This target is a LysR-family transcriptional regulator from Psychrobacter, belonging to a large family of bacterial DNA-binding proteins that switch genes on or off. The chain used here may be only one domain of it.

Target: MSDSYVDLYGQQIDLALRYGAPKDSSLVALPIVLNNRPILCASKEYLNKIDKDIGIPTMPEDLSQHNCLRLGHDEKYLSEWTFEKAGKTKRVAVDGNRRSKDGDVVRRWAVAGKGIALKSQLDIAGDLKAGRLIEVELDGWQVANYPLYLICPERRLIDPLFNAVKEYLIERVEQVLR

The binder is an antibody Fv, a VH paired with a VL.

Starting VH and VL: VH: QVQLVQSGAEVKKPGSSVKVSCKASGGTVTELLISWVRQAPGQGLEWMGWIIPSNERINYAQKFQGRVIITADESSNTAYMELNSLKSEDTAVYYCAKITRDEGDKRSRRQVHYLDIWGQGTMVTVSS VL: DIVLTQTPLSLPVSLGDQASISCRSSQSLLNDDGDNVLHWYLQKPGQSPKLLIYKASTRFSGVPDRFSGSGSGTDFTLKISRVEAEDLGVYFCSQSYQSLRATFGAGTKLELK

Co-folded model of the target and the binder:
């Protein structure tokens, strides 16, 4: 499961695993990973191809000229990527010919050399290790932090089973990121 | 070295469409960055859009969004600009032009672009 | 959007005159590398535009040295030291600041008195 909700026990489960704080504050958001900066990534194939034309991106604003593979989950996220450096912020309007609500589809497009993607380290750890994807560095500009939360109703906070699930998720995430 | 040769003049009625071709020679169209610019009689130059075939990126000026379609075809080595729902105000000479990156001496330089090779222009007249 | 304002819109000259054309930008065109992303084009009668000067002051290949560009930030000037008949036409300033989109000034027609 990449950057989508986790639906345990079908429609009977009232918890979800989510990147970013929920817009609606009617639910409780428990941190699983507070320091999670998505990685700007592409395959070597894409970068070698585009380097001959418009060049490899070196600054956030260069992304407006690249085929950006967008995850369709939040209207802001789809059209604008945010970068931070030394307390400064740049918001870049991005566009591209491919968009999906499925983060694994976006990852596969990036691996296939179709463009540049913004993906959590959790989702692409194996691809980074294997060299199928490489990080695109933008002169010290980093993608804005995007924490991972476990979303639940308040009544779940005292449930021993829920707390066991929470601890398990924290441990599994740490193993993947290792 | 690279040359851009456009299709001939066209006379069109309001409400119809025109598709202007821009054939590359001395180079491969899918390795070029192409901009489309028009000029109404006695007027200045107006940017319409660009295409980067290598990464499939296309960008249109907001004024033409929804009416313009810019494409490139590798097999014919030709870029195209199609303008739909023509109005008399669309009477103009339409140019394709090659966007060229100034590389400079340093790898981390900001990218500077200009239009160094232009097609000869295609006059499109829209009259009832 | 970046607006380029050219003055004058018409510049009558005699052959051999010095000519000067101004272009003002609504915002600075100086990028982080210190380059002014402002270009000059000449469109001779019946022809497509041709690049003369890029990055405010650099002559494009094959452009005679009687053409010179200057300026920085928001104010730019194209000068022709001795106007020749082949220089007649419409001069456009153009910007591509942090973009592949080229926008143009309204043009300056250099014509005989």
């Amino acid at each position: 499961m990449s950057d989508s909700y986790v639906d345990l026990y079908g429609q009977q489960i009232d918890l979800a695993l989510r990147y970013g704080a929920p817009k609606d504050s009617s639910l409780v958001a428990l941190p699983i990973v507070l320091n999670n900066r998505p990685i700007l990534c592409a395959s070597k194939e894409y970068l070698n191809k585009i380097d001959k034309d418009i060049g490899i991106p070196t600054m956030p604003e260069d992304l407006s000229q690249h085929n950006c593979l967008r995850l369709g989950h939040d209207e802001k996220y789809l059209s604008e990527w945010t970068f931070e450096k030394a307390g400064k912020t740049k918001r870049v309007a991005v566009d591209g010919n491919r968009r999906s609500k499925d983060g694994d589809v976006v990852r596969r497009w990036a691996v296939a050399g179709k463009g540049i993607a913004l993906k959590s380290q959790l989702d692409i750890a194996g691809d980074l290790k294997a060299g199928r994807l490489i990080e695109v560095e933008l002169d010290g500009w980093q993608v804005a932090n995007y924490p991972l939360y476990l979303i639940c109703p308040e009544r779940r906070l005292i449930d021993p089973l829920f707390n066991a699930v929470k601890e398990y998720l924290i441990e599994r995430v740490e193993q993947v990121l290792r | 070295q690279v040359q851009l040769v456009q299709s001939g003049a066209e006379v069109k009625k309001p409400g119809s469409s025109v598709k202007v071709s821009c054939k590359a020679s001395g180079g491969t169209v899918t390795e070029l960055l192409i901009s489309w610019v028009r000029q109404a009689p006695g007027q200045g130059l107006e940017w319409m859009g660009w295409i980067i075939p290598s990464n499939e990126r296309i960008n249109y000026a907001q004024k033409f969004q929804g009416r313009v379609i810019i494409t490139a075809d590798e097999s014919s080595n030709t870029a195209y600009m199609e303008l739909n729902s023509l109005k008399s105000e669309d009477t103009a000479v339409y140019y394709c032009a090659k966007i060229t990156r100034d590389e400079g001496d340093k790898r981390s330089r900001r990218q500077v672009h200009y239009l160094d090779i232009w097609g000869q222009g295609t006059m499109v007249t829209v009259s009832s | 959007d970046i607006v380029l304002t050219q003055t004058p819109l018409s510049l009558p000259v005699s052959l051999g005159d010095q000519a000067s054309i101004s272009c003002r930008s609504s915002q600075s065109l100086l990028n982080d590398d210190g380059d002014n992303v402002l270009h000059w084009y000449l469109q001779k009668p019946g022809q497509s535009p041709k690049l003369l000067i890029y990055k405010a002051s650099t002559r494009f290949s094959g452009v005679p040295d009687r053409f010179s560009g200057s300026g920085s930030g928001t104010d730019f000037t194209l000068k022709i030291s001795r106007v020749e008949a082949e220089d007649l036409g419409v001069y456009f300033c153009s910007q591509s600041y942090q973009s592949l989109r080229a926008t143009f000034g309204a043009g300056t027609k250099l014509e005989l008195k």

Numbering runs sequentially along each chain as shown, so it won't match Kabat or IMGT. All structures and rankings below come from a model that scores predicted interfaces; nothing here has been measured.

The site on the target combines helix residues (Y46, K49, I50, D51, D53, I54, E61, D62, S64, Q65) with loop residues (G55, T58, M59, H66, N67, D95, G96, N97). It offers greasy spots at I50, I54 and M59, surrounded by a lot of acid. In the starting model, VH L33 and I52 sit against target I54, VH R57 pairs with target D95, and VH R110 pairs with target D62. VL contributes mainly L100, against target Q65.

The first candidate carries one edit, VH H113F, in CDR-H3. H113 has no steady contact with the target. The edit is predicted to be beneficial, and the candidate becomes the parent. F113 now rests against target I54, and the backbone of VL L100 gains an H-bond to target Q65. A likely reason is that F is more hydrophobic than H, which suits an isoleucine neighbour.

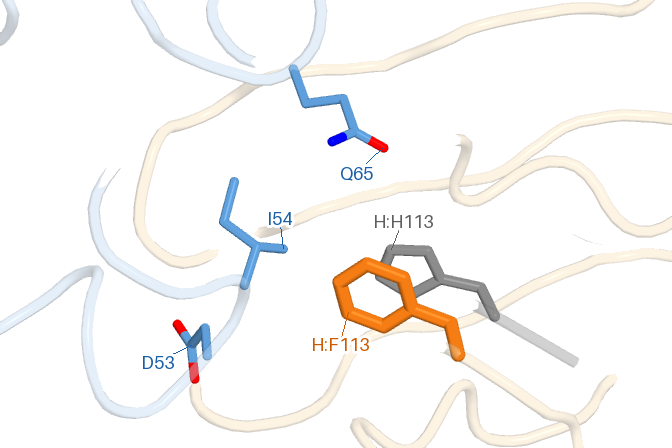
VH H113F near target D53, I54 and Q65, with the old side chain in gray, the new one in orange and the target's residues in blue. The close-ups each come from a single predicted structure, whose polar contacts are dashed; some don't hold up in repeat predictions, and the text doesn't count them.

The next candidate combines VH L33M, N55E and R109A. In the parent, L33 lies against target D53 and I54. N55 touches I50 and H-bonds to the backbone of Q65. R109 makes a backbone H-bond to T58 and a salt bridge with D139. The trio is far inferior by the score, so the parent stays. The model finds no reliable placement for any of the three new residues. R109A removes a positive charge that faced an acid, which may contribute, but the edits can't be separated.

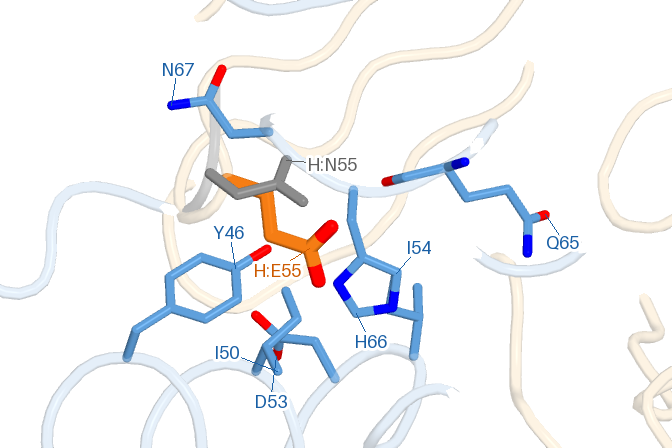
VH N55E laid onto the parent's pose, near target Y46, I50, D53, I54, Q65, H66 and N67.

Another triple follows: VH R109D, VH R110W and VL L100T. R109 has the T58 and D139 contacts just described. R110 H-bonds to target T58, lies against M59 and forms a salt bridge with D62. VL L100 sits against I54 and Q65, with its backbone H-bonded to Q65. This candidate is predicted to be strongly deleterious and is dropped. The model can't settle on contacts for the new residues. Both VH edits remove positive charge facing target acids, and D109 would put a negative charge near D139, so lost charge pairing is a reasonable guess.

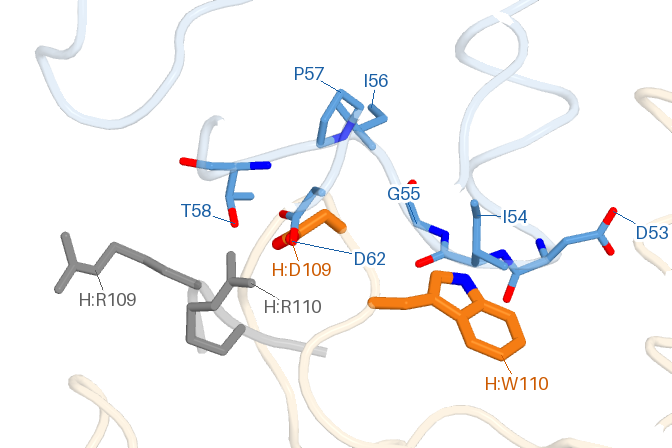
VH R109D and R110W laid onto the parent's pose, near target D53, I54, G55, I56, P57, T58 and D62.

VH F113T is tried alone, replacing the ring that rests against target I54. By the score it is far inferior, and F113 stays in the parent. No dependable pose emerges for T113. With only one edit, the loss belongs to this position: T is smaller and more polar than F, so it probably offers I54 too little hydrophobic surface.

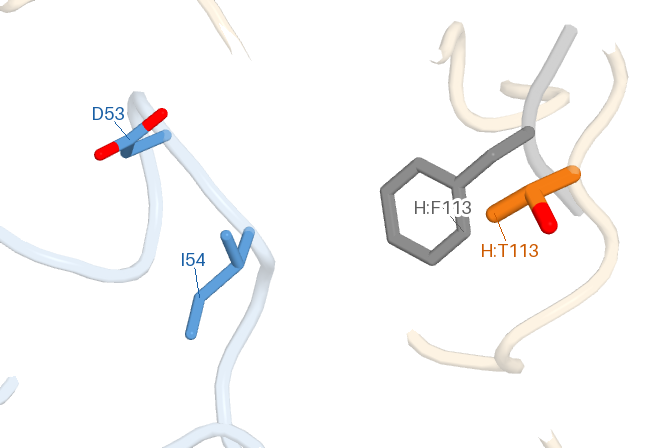
VH F113T near target D53 and I54.

Next come VH R57Q, VH R109K and VL R101M together. R57 H-bonds to the backbone of target S64 and H66, sits against H66, N67 and D95, and forms a salt bridge with D95. R109 has its T58 and D139 contacts, while VL R101 touches nothing steadily. The set is inferior by the score, though not drastically, and the parent is kept. Q57 still H-bonds to the target backbone, now at Q65, H66 and N67, but its contact with D95 is gone. K109 keeps both of its predecessor's contacts, VL M101 makes none, and VH N55 loses its H-bond to Q65. Q carries no charge, so the missing pairing with D95 is a plausible cause, though not an isolated one.

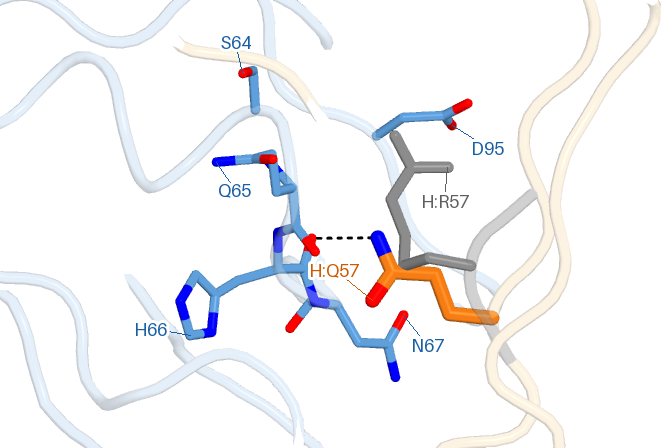
VH R57Q near target S64, Q65, H66, N67 and D95.

The following candidate has VH S54K, VH Q111M and VL D32I. S54 H-bonds to target D53 and, through its backbone, to K49. Q111 lightly touches I54, G55 and I56, and VL D32 only grazes M59. The combination is predicted to be strongly deleterious, so none of it is carried forward. All three new residues lack a trustworthy placement. K54 would bring a positive charge close to target K49, which may hurt, but the contacts don't identify a culprit.

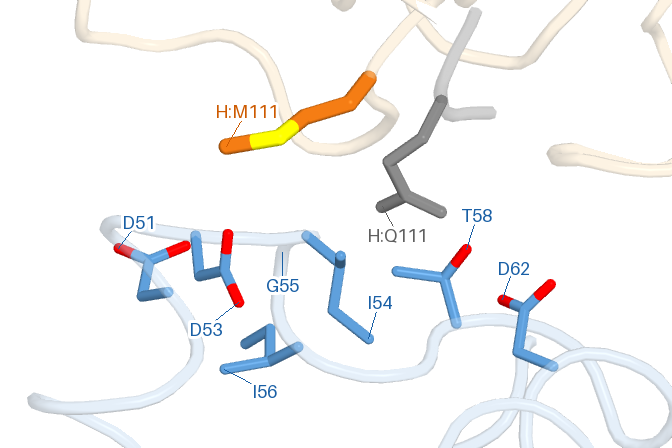
VH Q111M near target D51, D53, I54, G55, I56, T58 and D62.

VH N55Q, VL D32R and VL L100G are tested together. N55 touches target I50 and H-bonds to the Q65 backbone, VL D32 grazes M59, and VL L100 covers I54 and Q65. This one is far inferior by the score, and the parent is unchanged. Again, no confident contacts can be read for the new residues. L100G strips away a whole hydrophobic side chain, a possible contributor that this bundle can't confirm.

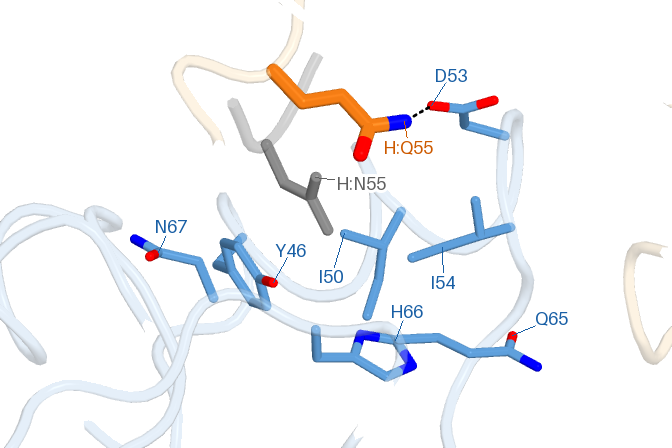
VH N55Q near target Y46, I50, D53, I54, Q65, H66 and N67.

VH R110S is a lone edit. R110 H-bonds to target T58, lies against M59 and pairs with D62. The swap is predicted to be deleterious, by a plain margin rather than a collapse, and R110 stays. S110 has no steady contact. VH N55 picks up an H-bond to Y46 and VH Q111 one to the backbone of I54, yet these don't make up the difference. S is short and uncharged, so it likely can't replace the pairing with D62.

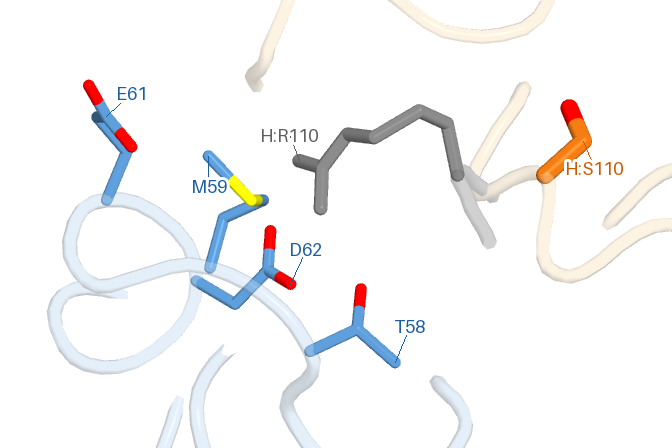
VH R110S near target T58, M59, E61 and D62.

The same edit returns with two others: VH L33K, R57L and R110S. L33 sits against target D53 and I54, while R57 and R110 make the contacts already given. The candidate is far inferior by the score, and the parent holds. K33 does gain a salt bridge with D53, and L57 still touches H66 and N67, but S110 again contacts nothing steadily. The pose shifts: VH I52 and R101 lose I54, while N55 moves to K49 and D53 and VH N59 H-bonds to the backbone of S64. One new charge pair apparently doesn't offset losing two arginines, though the share of each edit is unknown.

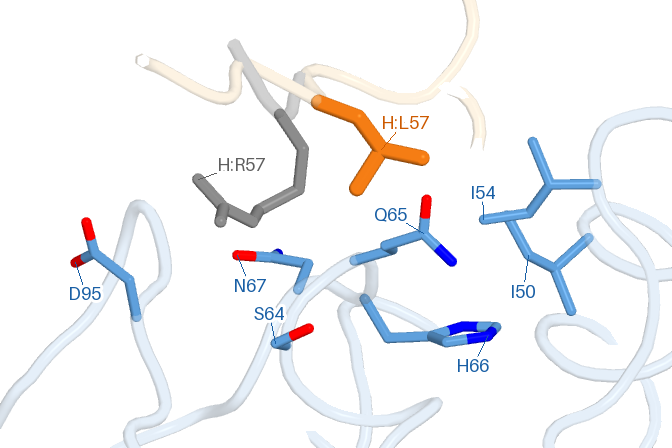
VH R57L near target I50, I54, S64, Q65, H66, N67 and D95.

Next is VH N55I with VH R109K and VL V37H. N55 has its I50 and Q65 contacts, R109 its T58 and D139 contacts, and VL V37 no steady contact. The set is predicted to be neutral, so the parent remains as it was. I55 now lies against target Y46, I50 and H66, in exchange for the H-bond to Q65. K109 repeats the contacts of R109, H37 adds none, and VH R110 loses its H-bond to T58. New hydrophobic contact and lost H-bonds may roughly cancel.

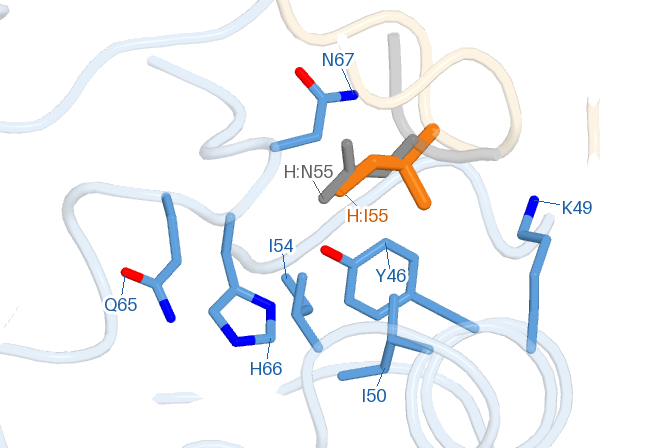
VH N55I near target Y46, K49, I50, I54, Q65, H66 and N67.

VH L33Y, VH R101V and VL D32F form another triple. L33 touches target D53 and I54, R101 H-bonds to the backbone of D51 and sits against I54, and VL D32 grazes M59. Together they are strongly deleterious by prediction, and the parent stands. None of the new side chains gets a credible placement. V101 can't supply the side-chain H-bond that R101 makes, which may matter, but the blame can't be divided.

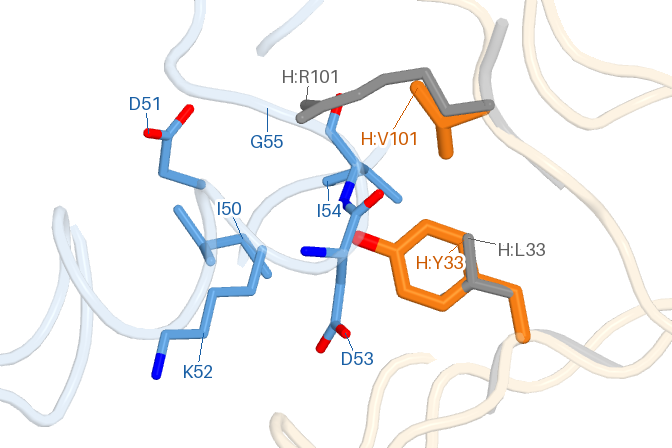
VH L33Y and R101V laid onto the parent's pose, near target I50, D51, K52, D53, I54 and G55.

VH R57A is made alone, cutting back the arginine that reaches the backbone of target S64 and H66 and pairs with D95. The result is far inferior by the score, so R57 stays. No reliable pose is found for A57. As a single edit, it ties the loss to this position: A has neither the charge nor the H-bonding groups of R.

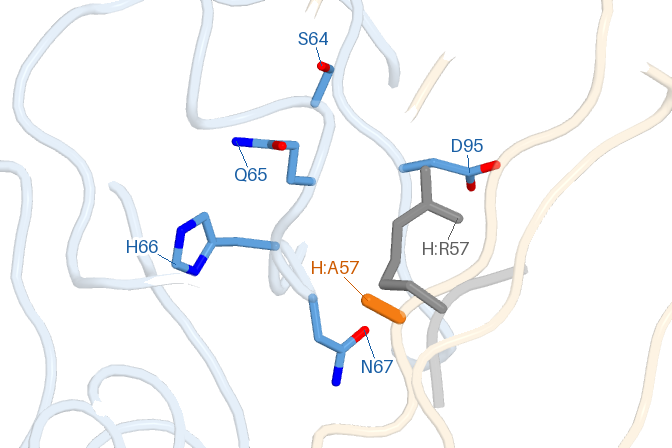
VH R57A near target S64, Q65, H66, N67 and D95.

VL S99N is also a single edit, at a CDR-L3 residue that only skims target Q65. It is predicted to be neutral, and the parent keeps S99. N99 does rest more fully against Q65, but the larger polar side chain seems to add little of value there.

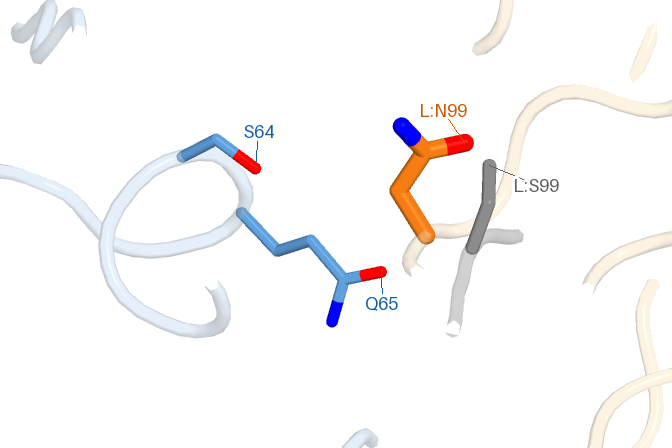
VL S99N near target S64 and Q65.

Now VH N55I comes back with VH I52V and S108G. I52 sits against target I54, N55 has its I50 and Q65 contacts, and S108 touches nothing steadily. This candidate is superior by the score, and all three edits enter the parent. V52 keeps the I54 contact, and I55 lies against Y46, K49, I50 and H66. G108 still makes no steady contact. The wider hydrophobic contact from I55 is a plausible source of the gain, but N55I was neutral in other company, so the credit belongs to the set.

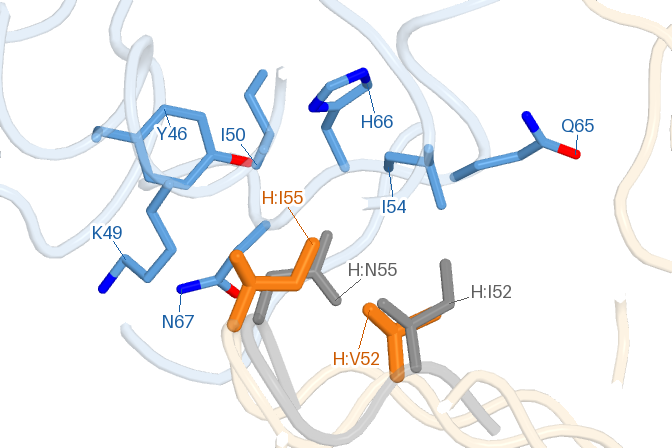
VH N55I and I52V near target Y46, K49, I50, I54, Q65, H66 and N67.

That parent is the best design overall. It differs from the start by VH H113F, I52V, N55I and S108G, and it ranks far better by prediction, with moderate confidence in the modelled interface.

Best VH and VL: VH: QVQLVQSGAEVKKPGSSVKVSCKASGGTVTELLISWVRQAPGQGLEWMGWIVPSIERINYAQKFQGRVIITADESSNTAYMELNSLKSEDTAVYYCAKITRDEGDKRGRRQVFYLDIWGQGTMVTVSS VL: DIVLTQTPLSLPVSLGDQASISCRSSQSLLNDDGDNVLHWYLQKPGQSPKLLIYKASTRFSGVPDRFSGSGSGTDFTLKISRVEAEDLGVYFCSQSYQSLRATFGAGTKLELK

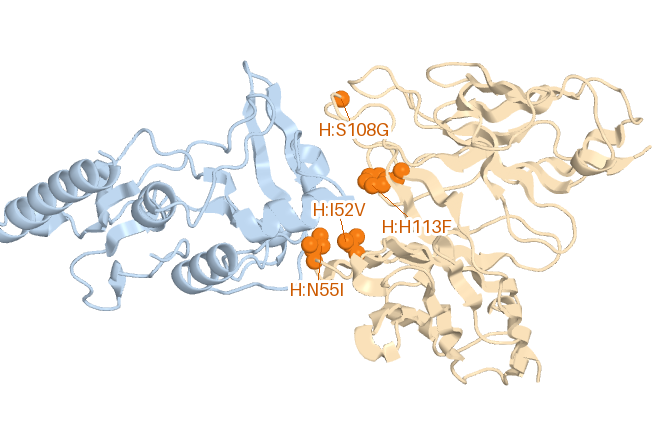
The whole complex, target in pale blue and binder in pale orange, with the side chains that differ from the start as orange spheres.

So what does this target want from a binder? The predictions favor a hydrophobic core around target I54 and I50, ringed by well-placed positive charge.

At VH 113, they favor a large aromatic: F beats H, and T alone is severely damaging. VH 52 should stay a branched aliphatic, since V holds the I54 contact as I did. At VH 55, I looks like the best choice so far, neutral in one set and part of a winning one, while E and Q appear only in sets that failed badly.

VH 57 and 110 should stay R. Losing R57 to A is very costly, and losing R110 to S is plainly harmful. The other swaps there (Q and L at 57, W at 110) also sat in losing sets. In the best model R57 still H-bonds to the backbone of S64 and H66 and touches D95, though a salt bridge is no longer listed. At VH 109, K reproduces the contacts of R, whereas A and D appear only in failed sets, so a positive charge is the safer choice.

Keep L at VH 33 and VL 100, S at VH 54 and R at VH 101, with less certainty, because every change there came bundled with others. VL 99 tolerates S or N. VL 32 remains unresolved for the same reason as the bundled positions. Above all, avoid trading away the arginines that face the target's acids, or shrinking the aromatic over I54.